# Exploring a nanobody interface with PxpB

The target was PxpB, a subunit of 5-oxoprolinase: MNPTISPVGDSAISIEFGQVIDPKINQRIRQTVAGIESLHLEGIIEMVPTYCALLIQYDALRYTYAELCRILEPICTQPIQSDESELVTVVEIPTVYGGEFGPDLGFVASHNHLTEADVVSIHSGTDYLVYMMGFIPGFTYLGGMDPCIATPRLSSPRTHIPAGSVGIAGEQTGTYPSDSPGGWQIIGRTPLSMYDESREQAALLKAGDYVRYVPIDESVFHCIKKLGTSFKPVVHHVKAGDLRGGK

The starting binder was a nanobody (VHH): QVQLQESGGGLVQAGDSLRLSCTTSGSSFLFLEMGWFRQAPGEEREFGASITPFGETSYADSVKGRFTISRDNAKNTVYLQMNSLKAEDTAVYYCAALKGPSAFTVENVDYWGQGTQVTVSS

This is the structural model for those sequences.
């Protein structure tokens, strides 16, 4: 419970809560953001949560680094406060695994001494925490993937990966929000757009949401694609104890 | 606008170690995949190493086991620790950044630093 506060350049602070992906660290970061927001401080320009740290941009004309540290330290050192009645959001991501949609599913399976069905069951059997939004709209960094399906990046990256492709890189999993080159092992594809400005909420996911990949067949994939914005993603509001994979 | 500034280059003897640093301006560092490329005289710029925001690393075969990339998100800085340097490691070393989960190739890099010279004498 000893976060490290350090300066970043002339007008930012980093509060480091750990060095690993951990839901408890994510909860502390969210709690700290809420605590700082409750103070309504003038001169806090931006707060940027990451998977293990909180970056705070401040107005150096209003605060010295030392003054701001004294304000922030009591907030970021508070114990995690659990609320067992609190609901979390789980967004279902329908996914066709394997075949032309997941050309690397076989390699992921053989690399880990598993069947393709085992990889699909393990991958779709976990609710993945969105730790952080990526720079590219719709891209999210997810945590909680079982290390038994971990697989290194491709040795020769592809020049084109279709939008919606679901992949594994090391111990990470995620969904490509747009067509791009890339080196992730591609195990499936979703028909959902991860970012679409025509929707009421342009980004499908936000930090703190959970992702649930749901296996579908190709006919369902094409049906959802044809519906476009008329298809409403399935969203659950569940207690944290009901999350799948809870490791 | 992202700006990358390398430091730590210089002249060293074969077998020595050297640590390069690259500092990123602005608040976008936390979202960037960071990497190092190098360019020997008369040759094309080639991939050396990369690191994701979550710390996953990748290395070219020519440097694997000798070079270690790391990042310090609090300092907006990426490092390249180069051990057991060889004459063929002589090059200008460039810091590079990608906005997303693209591939680290010269064509796909979104931001480049100006480079720092590393010279390894035998």
């Amino acid at each position: 419970m000893n976060p490290t506060i350090s300066p970043v350049g002339d007008s930012a602070i980093s509060i480091e809560f750990g060095q690993v992906i951990d839901p408890k660290i994510n909860q502390r970061i969210r709690q700290t953001v809420a605590g700082i927001e409750s103070l309504h401080l003038e001169g806090i320009i931006e707060m940027v949560p990451t998977y293990c740290a909180l970056l705070i941009q401040y107005d150096a004309l209003r605060y010295t680094y030392a003054e701001l540290c004294r304000i922030l330290e009591p907030i970021c050192t508070q114990p995690i406060q659990s609320d067992e009645s609190e609901l979390v959001t789980v967004v279902e991501i329908p996914t066709v695994y394997g075949g032309e949609f997941g050309p690397d599913l076989g390699f992921v399976a053989s690399h880990n001494h598993l069947t393709e069905a085992d990889v699909v069951s393990i991958h779709s059997g976990t609710d993945y925490l969105v730790y952080m939004m990526g720079f590219i709209p719709g891209f999210t960094y997810l945590g909680g993937m079982d290390p038994c399906i971990a697989t290194p990046r491709l040795s020769s990256p592809r020049t084109h990966i279709p939008a919606g492709s679901v992949g594994i890189a090391g111990e990470q999993t995620g969904t490509y929000p747009s067509d791009s080159p890339g080196g992730w092992q591609i195990i499936g594809r979703t028909p959902l757009s991860m970012y679409d400005e025509s929707r009421e909420q342009a980004a499908l996911l936000k930090a703190g949401d959970y992702v649930r990949y749901v296996p579908i067949d190709e006919s369902v994939f094409h049906c959802i694609k044809k519906l476009g914005t008329s298809f409403k993603p399935v969203v659950h509001h569940v207690k944290a104890g009901d999350l799948r994979g809870g490791k | 606008q992202v700006q990358l500034q390398e430091s730590g280059g210089g002249l060293v003897q074969a077998g020595d170690s050297l640590r390069l640093s690259c500092t990123t301006s602005g608040s976008s560092f936390l979202f960037l995949e960071m990497g190092w490329f190098r360019q020997a005289p008369g040759e094309e710029r080639e991939f050396g190493a990369s690191i994701t925001p979550f710390g996953e690393t990748s290395y070219a075969d020519s440097v694997k086991g000798r070079f270690t990339i790391s990042r310090d998100n609090a300092k907006n800085t990426v490092y390249l620790q180069m051990n057991s340097l060889k004459a063929e490691d002589t090059a200008v070393y460039y810091c590079a950044a990608l906005k997303g989960p693209s591939a680290f190739t010269v064509e796909n890099v979104d931001y480049w630093g100006q480079g720092t010279q590393v010279t390894v004498s035998s």

Residues are numbered sequentially along each chain, rather than by an antibody scheme. All structures and changes in binding were predicted by computation, and none was checked experimentally.

The target site combined strand residues, including Val48, Met132 and Tyr141, with loop residues such as Tyr51, Phe135, Arg153, Pro181 and Trp184. The binder's CDR1 lay against the target's Val48, Thr50 and Phe135, and its Glu33 formed a salt bridge with target Arg153. CDR2 met the target around Tyr51 and Tyr141, while CDR3 reached Tyr176, Pro181 and Trp184.

Each round modified the best design so far, called the reference, and was compared with it.

## Round 1: Pro53Lys

The predicted effect of Pro53Lys, in CDR2, was strongly negative. The binder's proline had rested against target Tyr141, whereas the mutant could not be placed reliably on the target. A long, charged chain was plausibly a poor substitute for a compact ring that also restrained the loop. The starting design remained the reference.

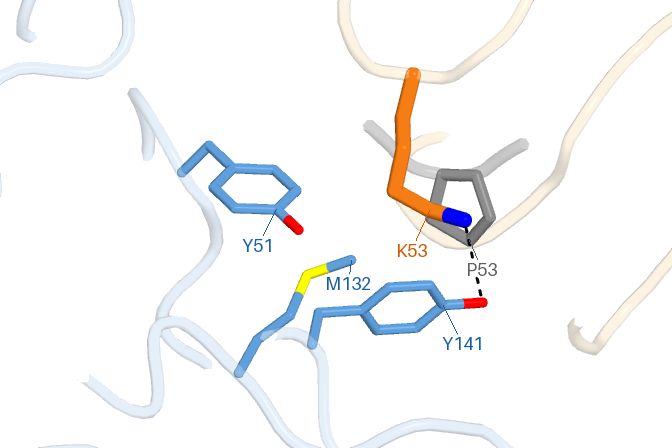
Pro53Lys is shown near target Tyr51, Met132 and Tyr141, with the old side chain gray, the new one orange and target residues blue. The close-ups each come from a single predicted structure, whose polar contacts are dashed; the text counts only contacts that most of the models share.

## Round 2: Gly100Lys and Ser102Arg

With Gly100Lys and Ser102Arg together in CDR3, predicted affinity was much lower. Binder Gly100 had only grazed target Ile136, and Ser102 had hydrogen-bonded to the backbone of target Pro181. No dependable binding arrangement emerged for the mutant. Two long, positive side chains may have crowded the loop, but their effects could not be separated. Both were dropped.

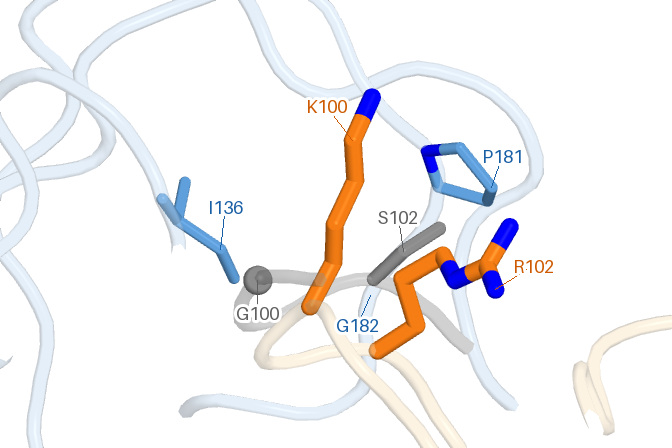
Gly100Lys and Ser102Arg are shown with target Ile136, Pro181 and Gly182.

## Round 3: Ala103His

Ala103His, also in CDR3, was predicted to be harmful. The alanine's methyl group had nestled against target Pro157 and Gly182. The histidine variant's position was too uncertain to read contacts from, though its ring may have needed more room than was available. Alanine stayed.

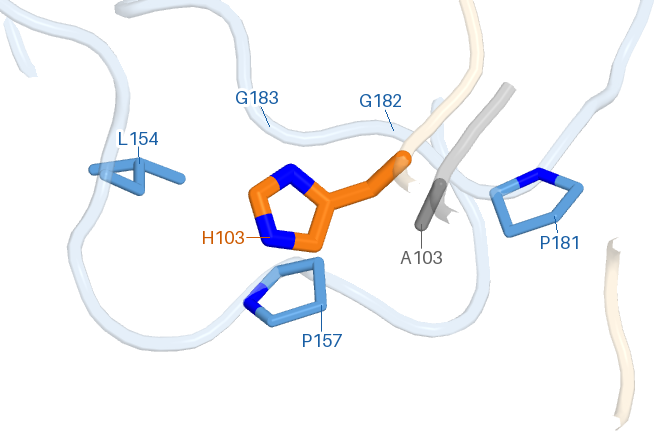
Ala103His is shown among target Leu154, Pro157, Pro181, Gly182 and Gly183.

## Round 4: Ala103Gln

Computed binding went down with Ala103Gln. Glutamine still touched target Pro157 but no longer Gly182, and the binder's Ser102 and Asn108 both lost their hold on target Pro181. Together with the histidine result, this suggested that a larger residue here displaced the neighboring parts of CDR3. The reference was unchanged.

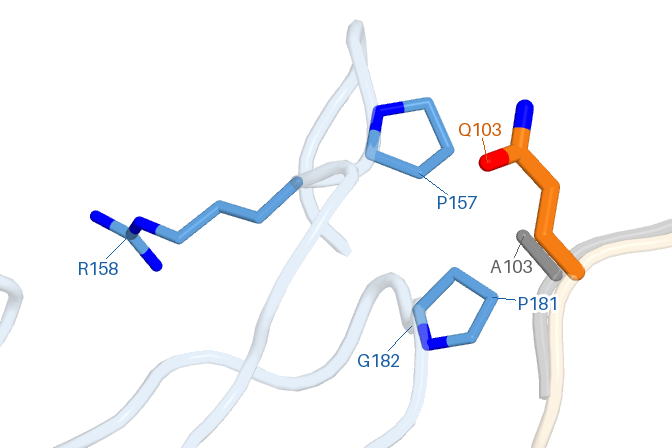
Ala103Gln is shown beside target Pro157, Arg158, Pro181 and Gly182.

## Round 5: Gly100Ala

The Gly100Ala variant was predicted to bind more weakly. This CDR3 glycine had made only marginal contact with target Ile136, yet adding a methyl group left the complex without a well-defined arrangement. Glycine can adopt backbone angles that other residues disfavor, so its value may have lain in the shape it allowed the loop. It was retained.

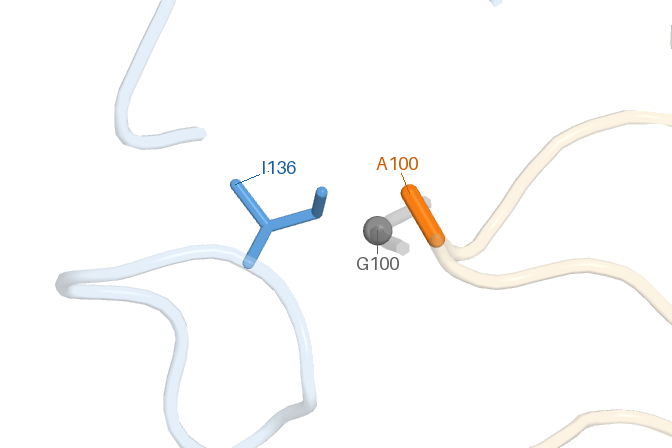
Gly100Ala is shown next to target Ile136.

## Round 6: Leu30Gln

Leu30Gln, in CDR1, was predicted to be harmless but no help. Leucine had touched target Thr50 and Leu55, and glutamine kept only Thr50. Binder Phe31 also slipped away from target Gly134. The position apparently tolerated a polar side chain and somewhat less packing. Without a gain, the reference stood.

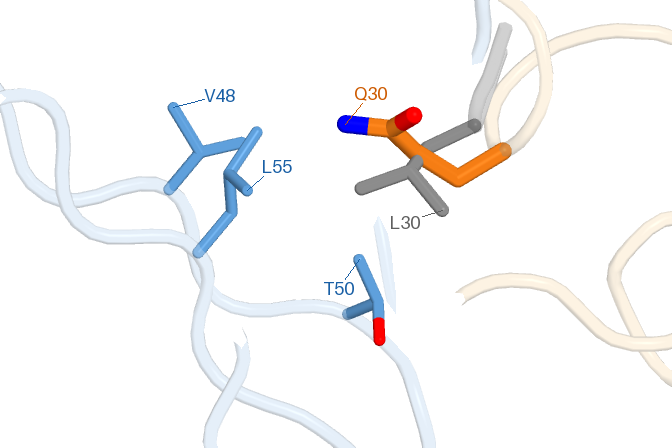
Leu30Gln is shown with target Val48, Thr50 and Leu55.

## Round 7: Leu30Tyr

For Leu30Tyr, the predicted effect was positive. Tyrosine preserved the leucine's contacts with target Thr50 and Leu55, extended to Ala53 and Glu16, and hydrogen-bonded to Ser14 and Glu16. Next door, binder Phe31 gained contact with target Thr50 and Leu55. A broad ring tipped with a hydroxyl seemed to suit this partly polar surface, covering more than leucine or glutamine had. This variant became the reference.

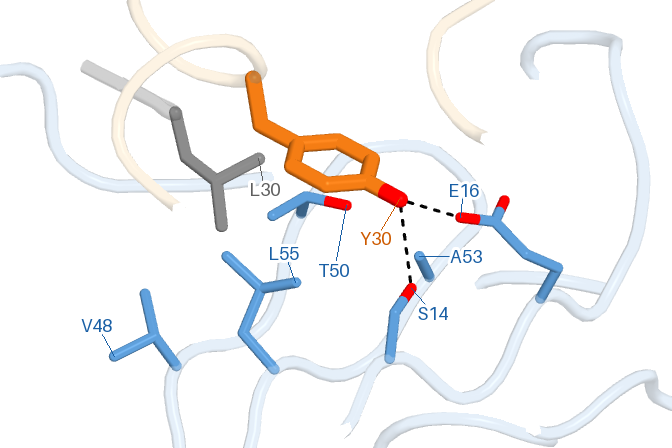
Leu30Tyr is shown with target Ser14, Glu16, Val48, Thr50, Ala53 and Leu55.

## Round 8: Phe31Lys

Predicted affinity was higher after Phe31Lys, in CDR1. Phenylalanine had lain against target Val48, Thr50, Leu55, Met132 and Phe135, while lysine touched just Gly134 and Phe135. Binder Tyr30 picked up target Val48 but gave up Ala53 and its hydrogen bonds to Ser14 and Glu16.

The contacts did not readily explain the gain. Lysine's hydrocarbon stem can lie along an aromatic ring, and removing the phenylalanine may have let Tyr30 settle differently. The tyrosine's hydrogen bonds, in any case, appeared dispensable. Lys31 was carried forward.

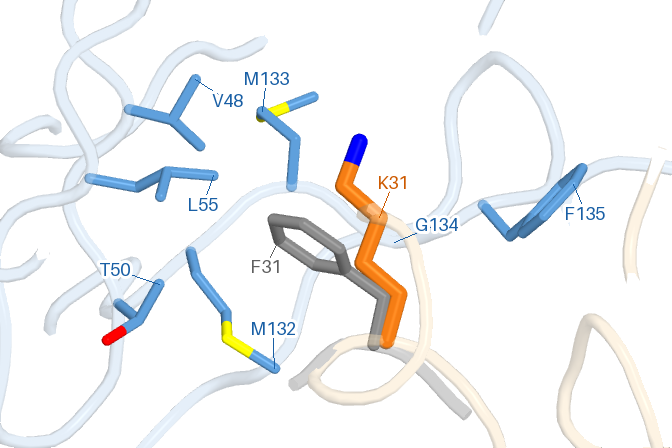
Phe31Lys is shown near target Val48, Thr50, Leu55 and Met132 through Phe135.

## Round 9: Phe54Leu and Ser58Glu

Computed binding went up when Phe54Leu and Ser58Glu were combined in CDR2. Leucine kept the phenylalanine's contacts with target Ile21 and Tyr51, and exchanged Gln172 for Met132 and Tyr141. Ser58 had had no lasting partner, but glutamate formed a salt bridge with target Arg153. Binder Glu33 also gained a hydrogen bond to target Tyr141.

A better hydrophobic fit and a complementary charge were both plausible causes, and neither mutation was tried alone. Both entered the reference.

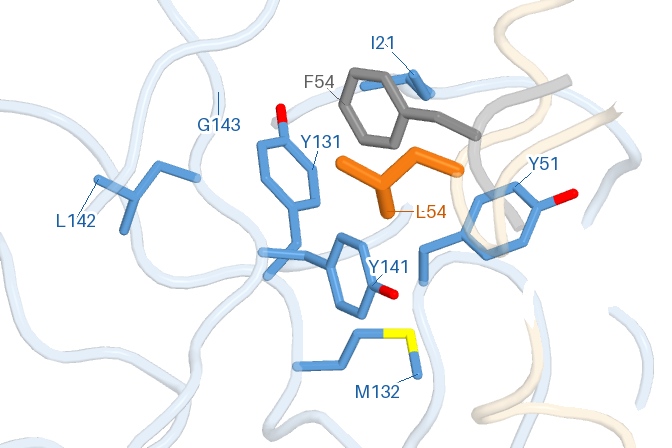
Phe54Leu is shown among target Ile21, Tyr51, Tyr131, Met132, Tyr141, Leu142 and Gly143.

## Round 10: Tyr111Ile

Tyr111Ile, at the end of CDR3, left predicted affinity about the same. Neither side chain engaged the target consistently, which probably explained why exchanging a ring for a branched chain mattered so little. The reference kept its tyrosine.

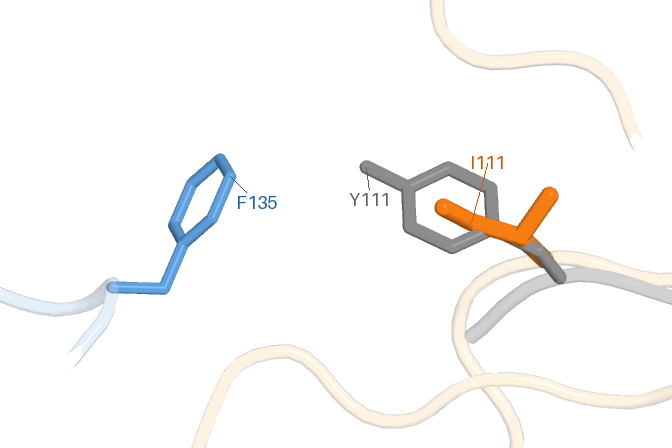
Tyr111Ile is shown with target Phe135.

## Round 11: Glu56Asp

The predicted effect of Glu56Asp, in CDR2, was neutral. Glutamate had brushed target Ala169, Glu171 and Gln172, and the shorter aspartate brushed only Gln172. The binder's framework Asp72 also ceased to sit near the similarly charged target Glu16, with no net benefit. These interactions seemed peripheral, and the mutation was not adopted.

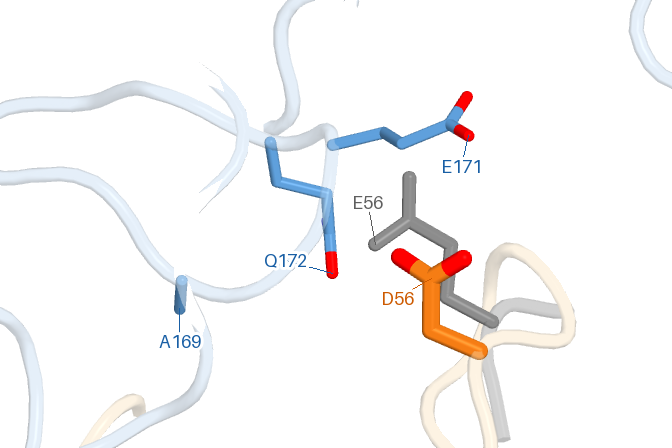
Glu56Asp is shown near target Ala169, Glu171 and Gln172.

## Round 12: Lys31Phe and Ser102Trp

The variant combining Lys31Phe in CDR1 with Ser102Trp in CDR3 was predicted to bind more weakly. The restored phenylalanine added target Val48 and Met132 to the lysine's contacts, while binder Tyr30 lost those same residues, suggesting that the rings competed for one patch. Tryptophan lay against target Ile136, Ser180 and Pro181 but lacked the serine's hydrogen bond to the Pro181 backbone.

Round 8 made the reversal at position 31 a reasonable suspect, although either mutation could have contributed. Neither was kept.

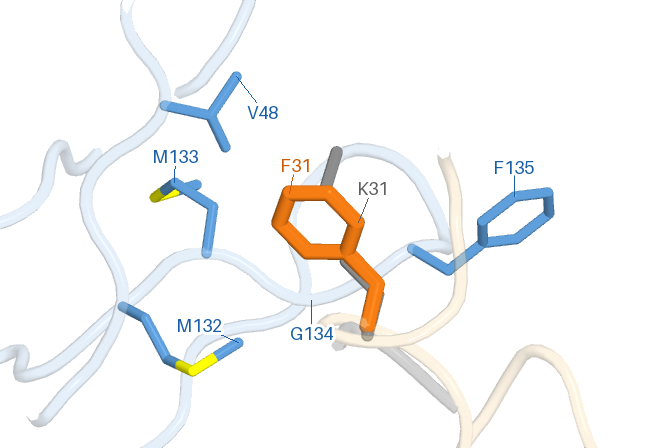
Lys31Phe is shown with target Val48, Met132, Met133, Gly134 and Phe135.

## Round 13: Gly100Asn

Computed binding went down sharply with Gly100Asn, in CDR3. Asparagine pressed against target Ile136, which glycine had hardly reached, and hydrogen-bonded to Ser180. The backbone of binder Ser102 also gained a hydrogen bond to target Arg153. However, the binder lost Glu33's hydrogen bond to Tyr141, Glu58's salt bridge to Arg153 and Pro101's packing against Tyr176.

The new contacts apparently came at the cost of a wider rearrangement. As with alanine, a side chain here may have disturbed the loop's fit. Glycine stayed.

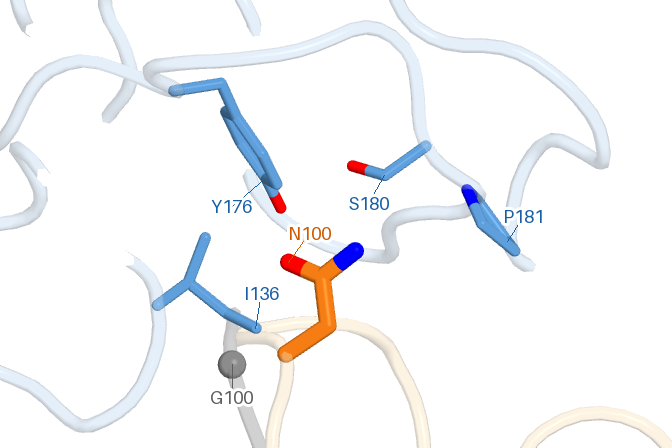
Gly100Asn is shown with target Ile136, Tyr176, Ser180 and Pro181.

## Round 14: Pro53Met

Pro53Met, in CDR2, was predicted to be very harmful. Methionine retained the proline's contacts with target Met132 and Tyr141 and added Tyr51, while the backbone of binder Ser102 bonded to target Arg153. But binder Leu54 lost Met132 and Tyr141, and Glu33 lost its hydrogen bond to Tyr141.

Since both lysine and methionine fared badly, charge alone was an unlikely explanation. Proline's compact, rigid shape probably helped seat its neighbors, and it remained in the reference.

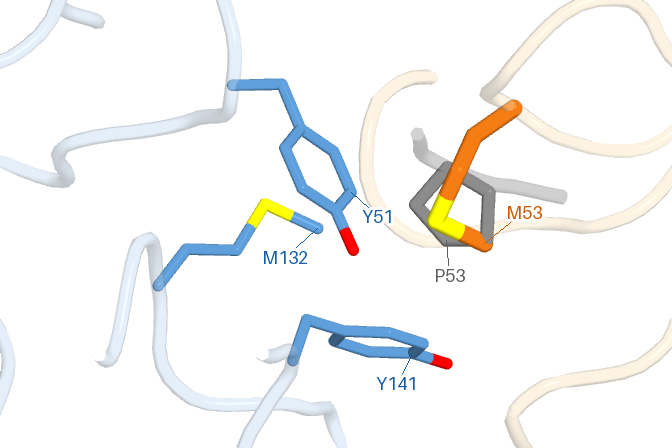
Pro53Met is shown beside target Tyr51, Met132 and Tyr141.

## Round 15: Thr52Met and Ser102Gly

Predicted affinity was lower with Thr52Met in CDR2 and Ser102Gly in CDR3. Threonine had skimmed target Arg153 and Gln172, whereas methionine reached Trp184. Glycine gave up the serine's hydrogen bond to target Pro181 and bonded to Arg153 through its backbone.

Elsewhere, the backbone of binder Lys31 gained a hydrogen bond to target Tyr141 as Glu33 lost its own, and binder Leu54 traded target Met132 for Gln172. Either added bulk at position 52 or the missing hydroxyl at 102 could have been responsible. The pair was discarded.

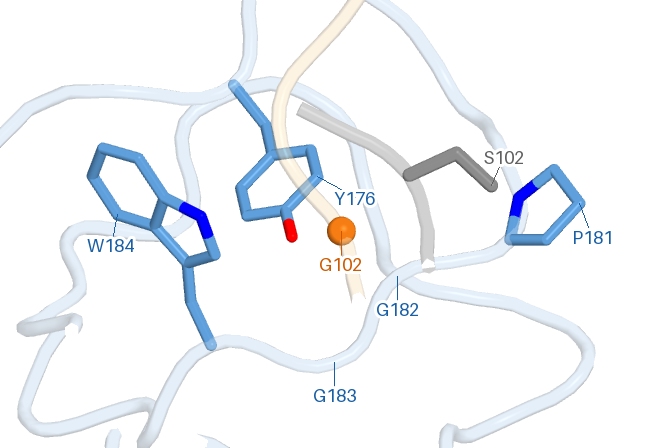
Ser102Gly is shown near target Tyr176, Pro181, Gly182, Gly183 and Trp184.

## The resulting design

The best design came from round 9 and carried Leu30Tyr, Phe31Lys, Phe54Leu and Ser58Glu: QVQLQESGGGLVQAGDSLRLSCTTSGSSFYKLEMGWFRQAPGEEREFGASITPLGETEYADSVKGRFTISRDNAKNTVYLQMNSLKAEDTAVYYCAALKGPSAFTVENVDYWGQGTQVTVSS

It was predicted to bind much more tightly than the starting nanobody, although its modelled interface was only moderately certain.

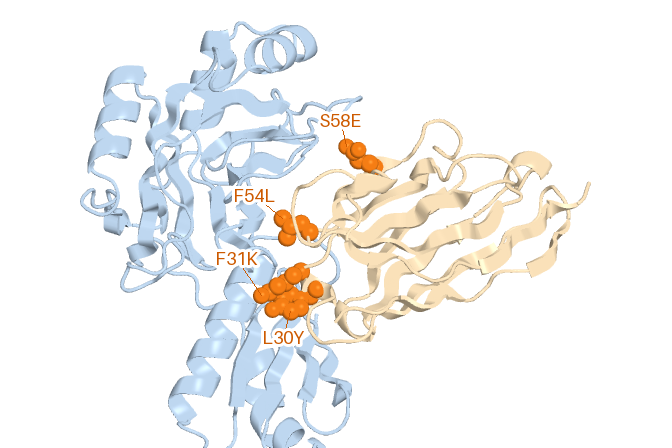
The whole final complex is shown with the target pale blue, the binder pale orange and side chains that differ from the start as orange spheres.

## What this target wants from a binder

In CDR1, the predictions favored tyrosine at 30, finally resting on target Val48, Thr50 and Met132, with lysine rather than phenylalanine beside it at 31, against Gly134 and Phe135. Binder Glu33 supplied a hydrogen bond to target Tyr141.

In CDR2, they favored compact Pro53 against target Met132 and Tyr141. They also favored, as a pair, hydrophobic Leu54 beside target Ile21 and Tyr51 and acidic Glu58 opposite Arg153.

In CDR3, they favored the original residues: glycine at 100 and a small alanine at 103, against target Pro157 and Gly182. Binder Pro101, never varied, lay against target Phe139, Tyr176 and Trp184. Ser102 bonded to the target's Pro181 backbone, and every variant replacing it fared worse, though always alongside another mutation. The substitutions tried at 56 and 111 mattered little.

The predictions argued against long side chains at 53, any of those tried at 100, and extra bulk at 103. They also discouraged gaining local contacts at the expense of the established ones around target Tyr141, Arg153 and Pro181.